Target, a nuclease domain-containing protein from Rhodobacterales (possibly one domain of it): MSYYNPHLMTKVVSSHIMKAANGKPCTLRIASFYPGHTCSSDDTTVGCHLSAGGKGTSTKETVLAVSFGCKACHDILDGRDWKRTEYIKEKYPMAFMERVLSSLIETQAMLVDDGLIVVPGAKILRSY

Starting antibody Fv, with each chain numbered sequentially: VH: EVQLVQSGAEVKKPGSSVKVSCKASGGSSDWIVDSWVRQAPGQGLEWMGGYFRVIGKTNYAQKFQGRVTITADESTSTAYMELSSLRSEDTAVYYCARQNRGYDSGGRLLFPGFSYWGQGTLVTVSS VL: DIQMTQSPSSLSASVGDRVTITCRASQSIGNDLNWYQQKPGKAPKLLIYDASSLQSGVPSRFSGSGSGTDFTLTISSLQPEDFATYYCQQDNKMVFTFGQGTKLEIK

Co-folded model of the target and the binder:
């Protein structure tokens, strides 16, 4: 499943953004949709590219579509934990998509906090 | 009852390709994985790859990566497996196998194994 | 890819015997292990899924046990129709793998 069309957007590549996930809390948090399952520890968190349907190339995907995912959530997102992925998409297709969208937004907020995404001229407002 | 009916036996030369079809009949739209499994004469079962319907991804065993293409046409209830660059060791019976979803009494999705198999298609590769 | 190793490769037993066949995975697969029976010239038939769940229409003399890396198929009282080759198969990851098979011969 593709969440965006890569042919319609600029591709941004950054190892700094991918490495920013290290030690961060999982923003994906999709594992708990499966009964009795939960996120892995924060030390498993990596940058997870949200799928675009582009495939088969060694070309790196855009960091504009990245979430921070622990091992459990990353395996579900990528379909490697296929039974849990099938369950979640069957039972909670809309909630799954909403969680993925929310994770993208939360991850971008963390990247702004880390100074890795900058909006020139913007005012950053923090809630305590 | 779901029946899987495969295309007929084929004789192929080394270096060519073969495309085997598998048509589901009498079934429903509740299947979750369509796989291809081969068995060389006197040998065991070998999973080649499968299409995972809800995930929308095809995946292949490492041994066949780059030579096998698995596709499905839901409008005709037909799956296809194409194996390229054929060699004599590709002589085997090729099966399609289907995993349907199941549910327990609480509505939890169950994953019964391959409960449906095609009759097999013999592909012979010889010069 | 996860490797599945069956033991023994073949065995002979008499009608009425209790038979066990083992399957070992190269890494933990939880309960994601299926067992199949295959008779000569026929497609495989599902016996057990999810390590221990009996498929509909399969005689209750067949049972499965185990989790993680070590699994067992048991036939509690062997019947003449149980002459076949048995395969374990994991579906834990999106690359499925079969064991090499166990040929069961009736004495």
């Amino acid at each position: 499943m593709s969440y965006y069309n890569p042919h319609l957007m600029t591709k941004v590549v950054s190892s700094h953004i991918m490495k920013a996930a290290n030690g961060k809390p999982c923003t994906l948090r999709i594992a708990s949709f499966y009964p009795g399952h939960t996120c892995s520890s924060d030390d498993t968190t990596v940058g997870c590219h949200l799928s675009a349907g582009g495939k088969g190339t060694s070309t790196k995907e855009t960091v504009l579509a990245v979430s921070f995912g622990c091992k459990a959530c990353h395996d579900i997102l990528d379909g490697r934990d296929w039974k849990r992925t099938e369950y979640i998409k069957e039972k909670y297709p809309m909630a799954f998509m909403e969680r993925v969208l929310s994770s993208l937004i939360e991850t971008q907020a963390m990247l702004v906090d880390d100074g890795l995404i900058v909006v020139p001229g913007a005012k950053i407002l923090r809630s305590y | 009852e779901v029946q899987l009916v495969q295309s007929g036996a084929e004789v192929k030369k080394p270096g060519s390709s073969v495309k085997v079809s598998c048509k589901a009949s009498g079934g429903s739209s509740d299947w979750i994985v369509d796989s291809w499994v081969r068995q060389a004469p006197g040998q065991g079962l070998e999973w080649m790859g499968g299409y995972f319907r809800v995930i929308g991804k095809t995946n292949y065993a490492q041994k066949f990566q780059g030579r096998v293409t698995i596709t499905a046409d839901e409008s005709t209830s037909t799956a296809y497996m194409e194996l390229s660059s054929l060699r004599s060791e590709d002589t085997a019976v090729y099966y399609c196998a289907r995993q349907n979803r199941g549910y327990d009494s609480g509505g939890r999705l169950l994953f019964p194994g391959f409960s449906y198999w095609g009759q097999g298609t013999l592909v012979t590769v010889s010069s | 890819d996860i490797q599945m190793t069956q033991s023994p490769s073949s065995l002979s037993a008499s009608v009425g015997d209790r038979v066990t066949i083992t399957c070992r995975a190269s890494q933990s697969i939880g309960n994601d292990l299926n067992w199949y029976q295959q008779k000569p010239g026929k497609a495989p038939k599902l016996l057990i899924y999810d390590a221990s769940s009996l498929q509909s229409g399969v005689p209750s003399r067949f049972s499965g046990s185990g989790s993680g890396t070590d699994f067992t198929l048991t036939i509690s009282s062997l019947q003449p129709e149980d002459f076949a080759t048995y395969y374990c198969q994991q579906d834990n990851k999106m690359v499925f793998t079969f064991g090499q098979g166990t040929k069961l011969e009736i004495k």

The site was a mostly helical stretch of the target from D78 to K91. Target W82 lay against heavy-chain I32, V33, F52, I55 and F111 and light-chain D91, M94 and F96. Beside it, target K83 formed salt bridges with light-chain D32 and D91. The backbone of heavy-chain V54 and I55 hydrogen-bonded to target E86, while CDR-H3 reached target Y87, E90 and K91. All structures here were computed, as was every verdict on whether an edit helped, hurt or left binding alone; nothing was measured.

## Design 1: heavy-chain I55F

Heavy-chain I55F ranked lower than the starting design. In CDR-H2, the isoleucine had rested against target W82, T85 and E86, with its backbone hydrogen-bonded to E86. The phenylalanine variant could not be placed reliably, so its contacts are unknown. A rigid ring may have been too bulky for the space, but that is an inference. The starting design remained the current lead.

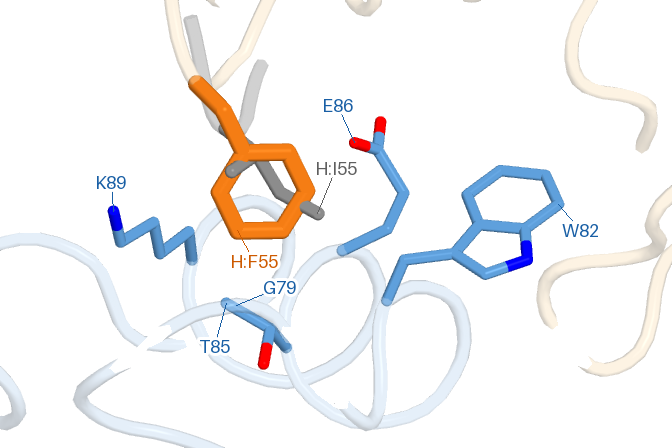
Heavy-chain I55F near target W82, T85 and E86, with the old side chain gray, the new one orange and target residues blue. Dashes in these pictures mark polar contacts in a single prediction; the description keeps to bonds found in a majority of the models.

## Design 2: heavy-chain I32Q + light-chain D32Q

The calculation disfavored heavy-chain I32Q + light-chain D32Q. Heavy-chain I32, in CDR-H1, had offered a nonpolar surface to target W82, and light-chain D32, in CDR-L1, had paired with target K83. Glutamine is more polar than the first and lacks the charge of the second, so either edit could have been costly. The model gave no trustworthy pose to tell them apart, and both were dropped.

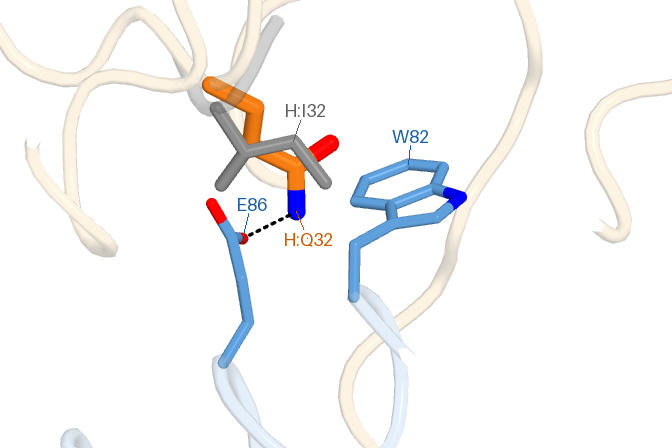
Heavy-chain I32Q with target W82 and E86.

## Design 3: light-chain M94R

With light-chain M94R, the antibody was predicted to bind more tightly. The methionine in CDR-L3 had simply leaned on target W82. Arginine kept that contact, extended to target G79 and hydrogen-bonded to the backbone of target D78 and G79. Its long stem can lie against a ring while its tip donates to backbone carbonyls, which probably explains the gain. Although heavy-chain I55 lost its packing against target E86, this became the current lead.

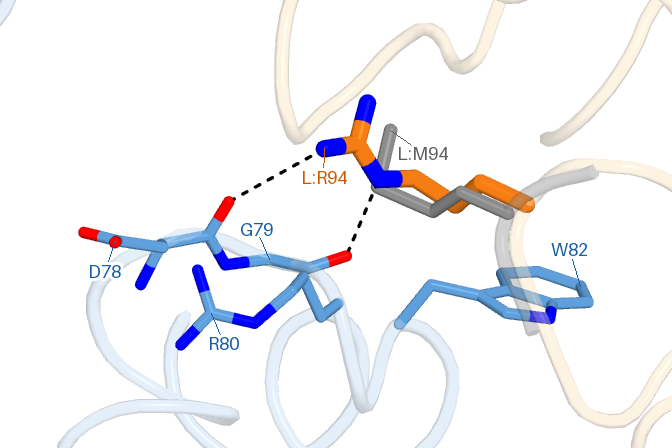
Light-chain M94R with target D78, G79, R80 and W82.

## Design 4: light-chain K93T

Light-chain K93T ranked about level with the current lead. The lysine in CDR-L3 had only grazed target R80 and W82, and threonine did the same. Removing a positive charge near an arginine might seem useful, but the contact was apparently too marginal to matter. The edit was not kept.

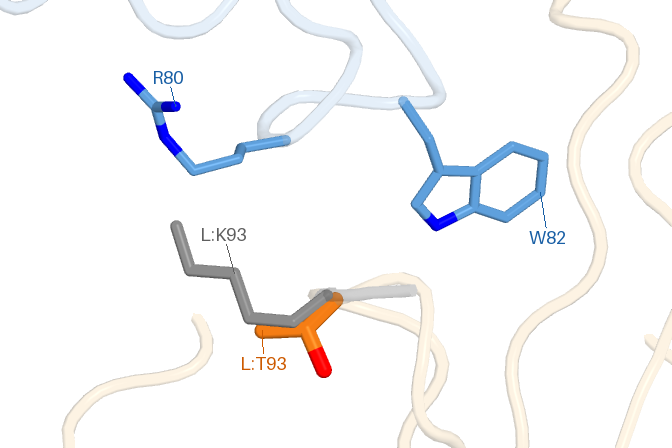
Light-chain K93T beside target R80 and W82.

## Design 5: heavy-chain L109M + light-chain F96I

Heavy-chain L109M + light-chain F96I left predicted binding essentially unchanged. In CDR-H3, methionine kept the leucine's contacts with target E86 and Y87 and also reached E90. In CDR-L3, isoleucine gave up the phenylalanine's contact with target W82. Heavy-chain R101 gained a salt bridge to target E86, while heavy-chain V54 lost its backbone hydrogen bond to that residue. Gains and losses may have canceled, and the current lead stood.

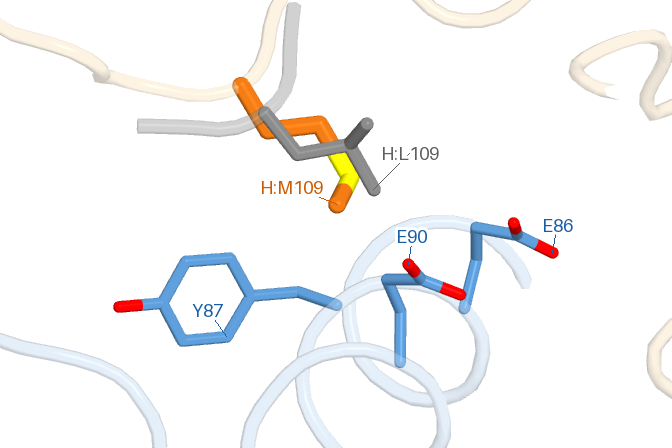
Heavy-chain L109M with target E86, Y87 and E90.

## Design 6: heavy-chain Y103A + G107E

Predicted binding was weaker with heavy-chain Y103A + G107E, both in CDR-H3. The tyrosine had only brushed target E90 in the current lead, and alanine made no lasting contact. The glycine's backbone had hydrogen-bonded to target K91, whereas glutamate merely skimmed target P35. Heavy-chain D104 picked up a salt bridge to target K91, but the bond from heavy-chain V54 to target E86 disappeared. Glycine may have permitted a loop shape that glutamate could not, though neither edit was tested alone. Both were discarded.

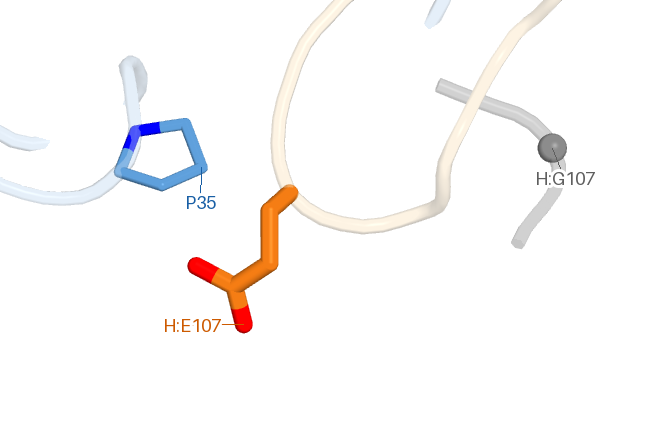
Heavy-chain G107E near target P35, with the old binder laid onto the new pose.

## Design 7: light-chain F96Y

Light-chain F96Y ranked far lower than the current lead. Both rings lay against target W82, but the surrounding contacts changed. Heavy-chain V54 lost its hydrogen bond to target E86 and its contact with K89, and heavy-chain I55 left target T85. Light-chain D32 gained a salt bridge to target R84 but came close to the like-charged target D81.

Since isoleucine had been tolerated here in design 5, the trouble may have been fitting a polar hydroxyl into a nonpolar spot. The contacts do not fully explain so large a drop, as that design had lost some of the same ones. Phenylalanine stayed.

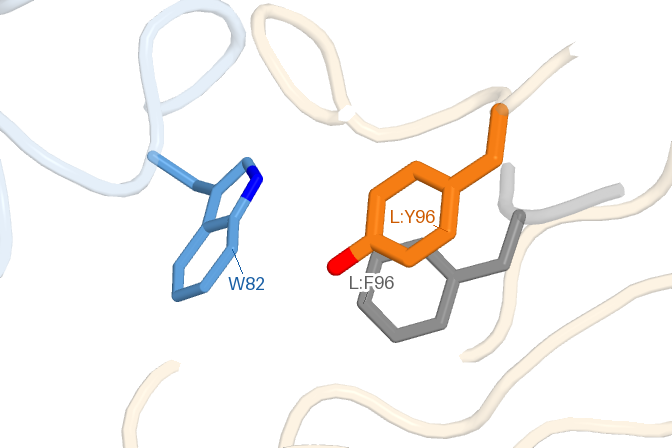
Light-chain F96Y against target W82.

## Design 8: heavy-chain V54F + L109I

The calculation favored heavy-chain V54F + L109I. In CDR-H2, phenylalanine preserved the valine's backbone hydrogen bond to target E86 and its packing on E86 and K89, and added E90. Those charged side chains have nonpolar stems that a broad ring can cover. In CDR-H3, isoleucine held on to target Y87 and exchanged E86 for Y34.

Heavy-chain I55 regained its packing against target E86, while heavy-chain F111 drew away from target W82 and E86, and heavy-chain R101 came near the like-charged target K91. Better nonpolar coverage is a plausible reason for the gain, but the credit cannot be divided. Both edits joined light-chain M94R in the current lead.

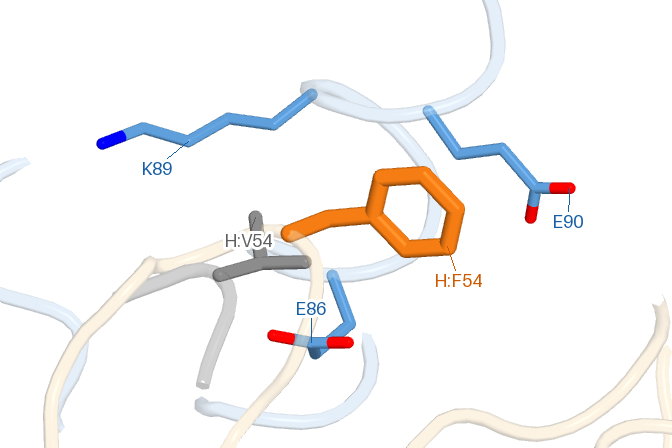
Heavy-chain V54F with target E86, K89 and E90.

## Design 9: heavy-chain F52T + F111R

Heavy-chain F52T + F111R was predicted to bind much more weakly. Threonine at position 52 in CDR-H2 still touched target W82, though it offers far less surface than phenylalanine. Arginine at position 111 in CDR-H3 kept the contact with target K83, added W82 and formed a salt bridge with E86. Heavy-chain I109 lost target Y34.

On contacts alone this might have passed for an improvement. The cost may have come from losing aromatic surface, or from partly burying a positive charge beside a lysine. Neither edit was carried forward.

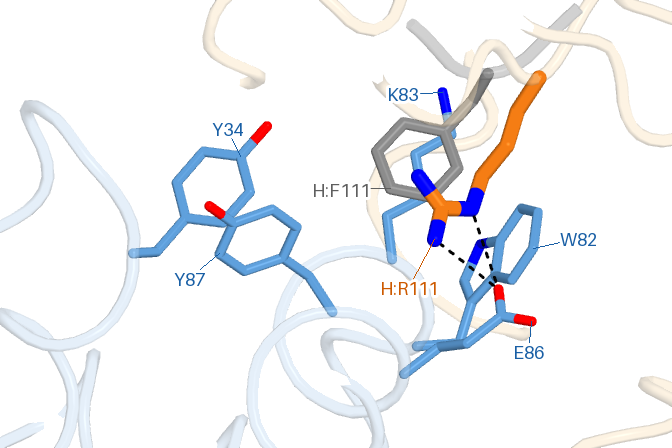
Heavy-chain F111R among target Y34, W82, K83, E86 and Y87.

## Design 10: heavy-chain I55E + Y103R

The pair heavy-chain I55E + Y103R ranked lower. Glutamate traded the isoleucine's contacts with target W82, T85 and E86 for a salt bridge to K89. Arginine replaced the tyrosine's hydrogen bond to target K91, present in the current lead, with a salt bridge to E90. Heavy-chain F54 also lost its backbone bond to target E86. Exposed ion pairs compete with water and may have been poor compensation for the lost packing and hydrogen bonds. The current lead was retained.

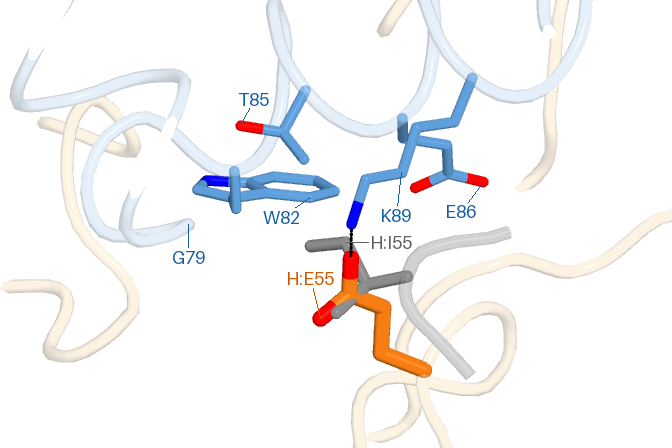
Heavy-chain I55E with target W82, T85, E86 and K89.

## Design 11: heavy-chain I55P + F111V

The calculation was roughly indifferent to heavy-chain I55P + F111V. Proline lost the isoleucine's contacts with target W82, T85 and E86, valine lost the phenylalanine's contact with target K83, and the pose shifted. Heavy-chain I32 and V33 left target W82, while new salt bridges joined heavy-chain R53 and R108 to target E90 and heavy-chain R101 to target E86. The tie therefore seems to reflect a different arrangement, and says little about what these positions tolerate in the original one. The edits were set aside.

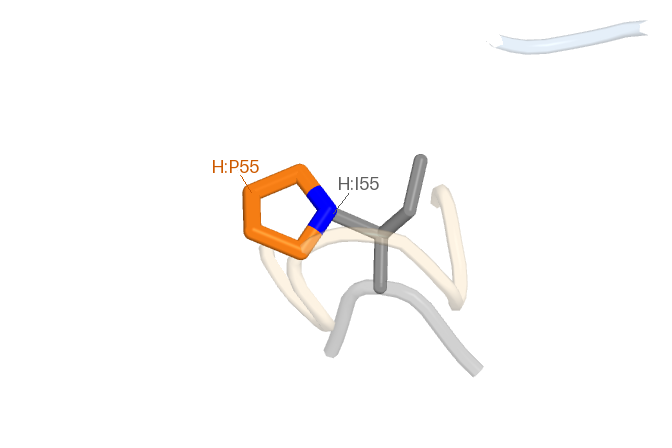
Heavy-chain I55P, with the old binder laid onto the new pose and no target residue close enough to be drawn.

## Design 12: heavy-chain R101K + light-chain K93T

Heavy-chain R101K + light-chain K93T made no appreciable difference to the ranking. In CDR-H3, lysine kept the arginine's packing and salt bridge with target E90 and avoided its close approach to target K91. The light-chain threonine just brushed target W82 and no longer reached R80. Either positive side chain appeared able to serve target E90, and the current lead was unchanged.

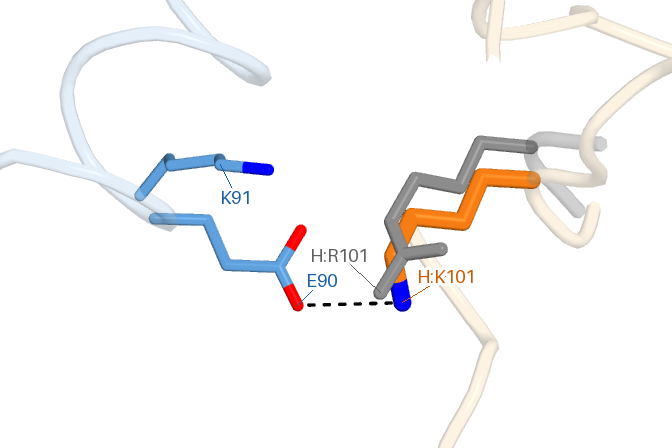
Heavy-chain R101K with target E90 and K91.

## Design 13: heavy-chain F111E + light-chain D91M

Heavy-chain F111E + light-chain D91M was strongly disfavored by the calculation. Glutamate lay against target K83, as phenylalanine had, but formed no salt bridge. In CDR-L3, methionine kept the aspartate's backbone hydrogen bond to target W82 while losing its packing there and its salt bridge to K83. Light-chain R94 also lost its bond to target G79. The design had thus removed a paired acid and introduced one without a salt bridge, and either could have caused the drop. Both edits were rejected.

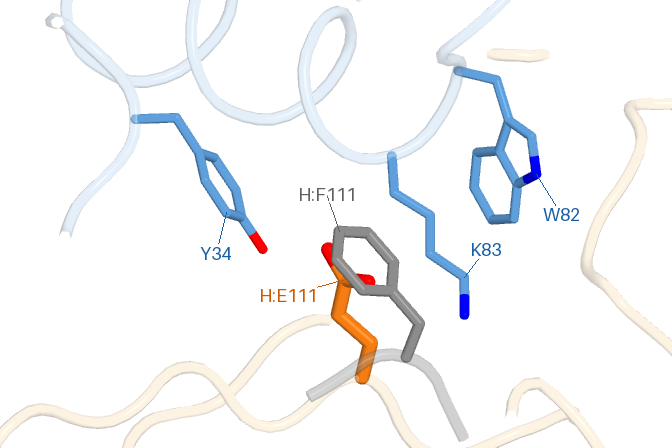
Heavy-chain F111E with target Y34, W82 and K83.

## Design 14: heavy-chain G106D + light-chain K93T

Heavy-chain G106D + light-chain K93T ranked higher than the current lead. Neither glycine nor aspartate at this CDR-H3 position made a persistent target contact, and the light-chain threonine again only grazed target W82. The contacts do not explain the gain. Light-chain K93T had been neutral alone on an earlier lead, which hints at a role for G106D, perhaps through loop shape or overall charge, but G106D was never tested by itself. Both edits were kept.

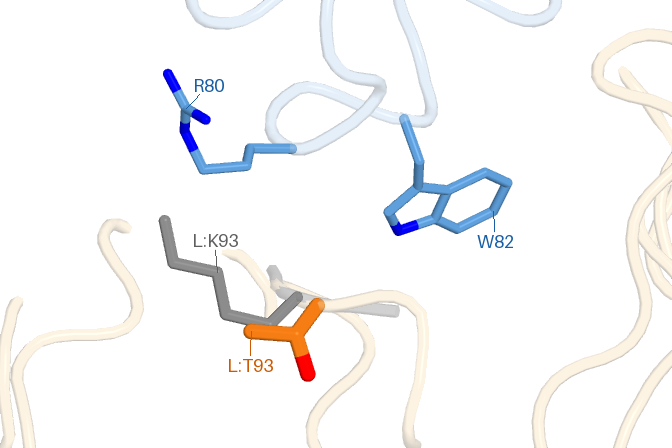
Light-chain K93T near target R80 and W82.

## The final design and what the target wants

Design 14 was the best overall, carrying heavy-chain V54F + G106D + L109I and light-chain K93T + M94R. It ranked far higher than the start, and its interface was predicted with confidence.

Final sequence: VH: EVQLVQSGAEVKKPGSSVKVSCKASGGSSDWIVDSWVRQAPGQGLEWMGGYFRFIGKTNYAQKFQGRVTITADESTSTAYMELSSLRSEDTAVYYCARQNRGYDSDGRILFPGFSYWGQGTLVTVSS VL: DIQMTQSPSSLSASVGDRVTITCRASQSIGNDLNWYQQKPGKAPKLLIYDASSLQSGVPSRFSGSGSGTDFTLTISSLQPEDFATYYCQQDNTRVFTFGQGTKLEIK

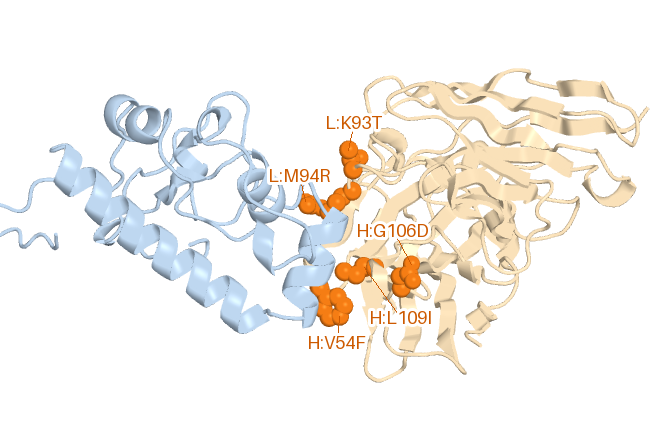
The whole final complex, with the target pale blue, the binder pale orange and side chains that differ from the start as orange spheres.

The predictions favored a largely nonpolar enclosure for target W82, built from heavy-chain I32, V33, F52 and I55 and light-chain F96. At its edge, they preferred arginine at light-chain 94, which could touch the ring and bond to the backbone of target G79. Target K83 was met by the acidic light-chain D32 and D91, and both designs that removed one of these ranked lower, though each carried another edit.

Along the helix, the favored design used heavy-chain F54 to cover target E86, K89 and E90, with backbone bonds from heavy-chain F54 and I55 to E86. A positive side chain at heavy-chain 101 paired with target E90. Nonpolar heavy-chain I109 met target Y34, P35 and Y87, and heavy-chain F111 met target Y34 and K83.

The calculations argued most directly against tyrosine at light-chain 96 and phenylalanine at heavy-chain 55. From paired edits, they also cautioned against charge at heavy-chain 55 or 111. Although this site is rich in charged residues, designs that gave up nonpolar side chains for new salt bridges were not favored.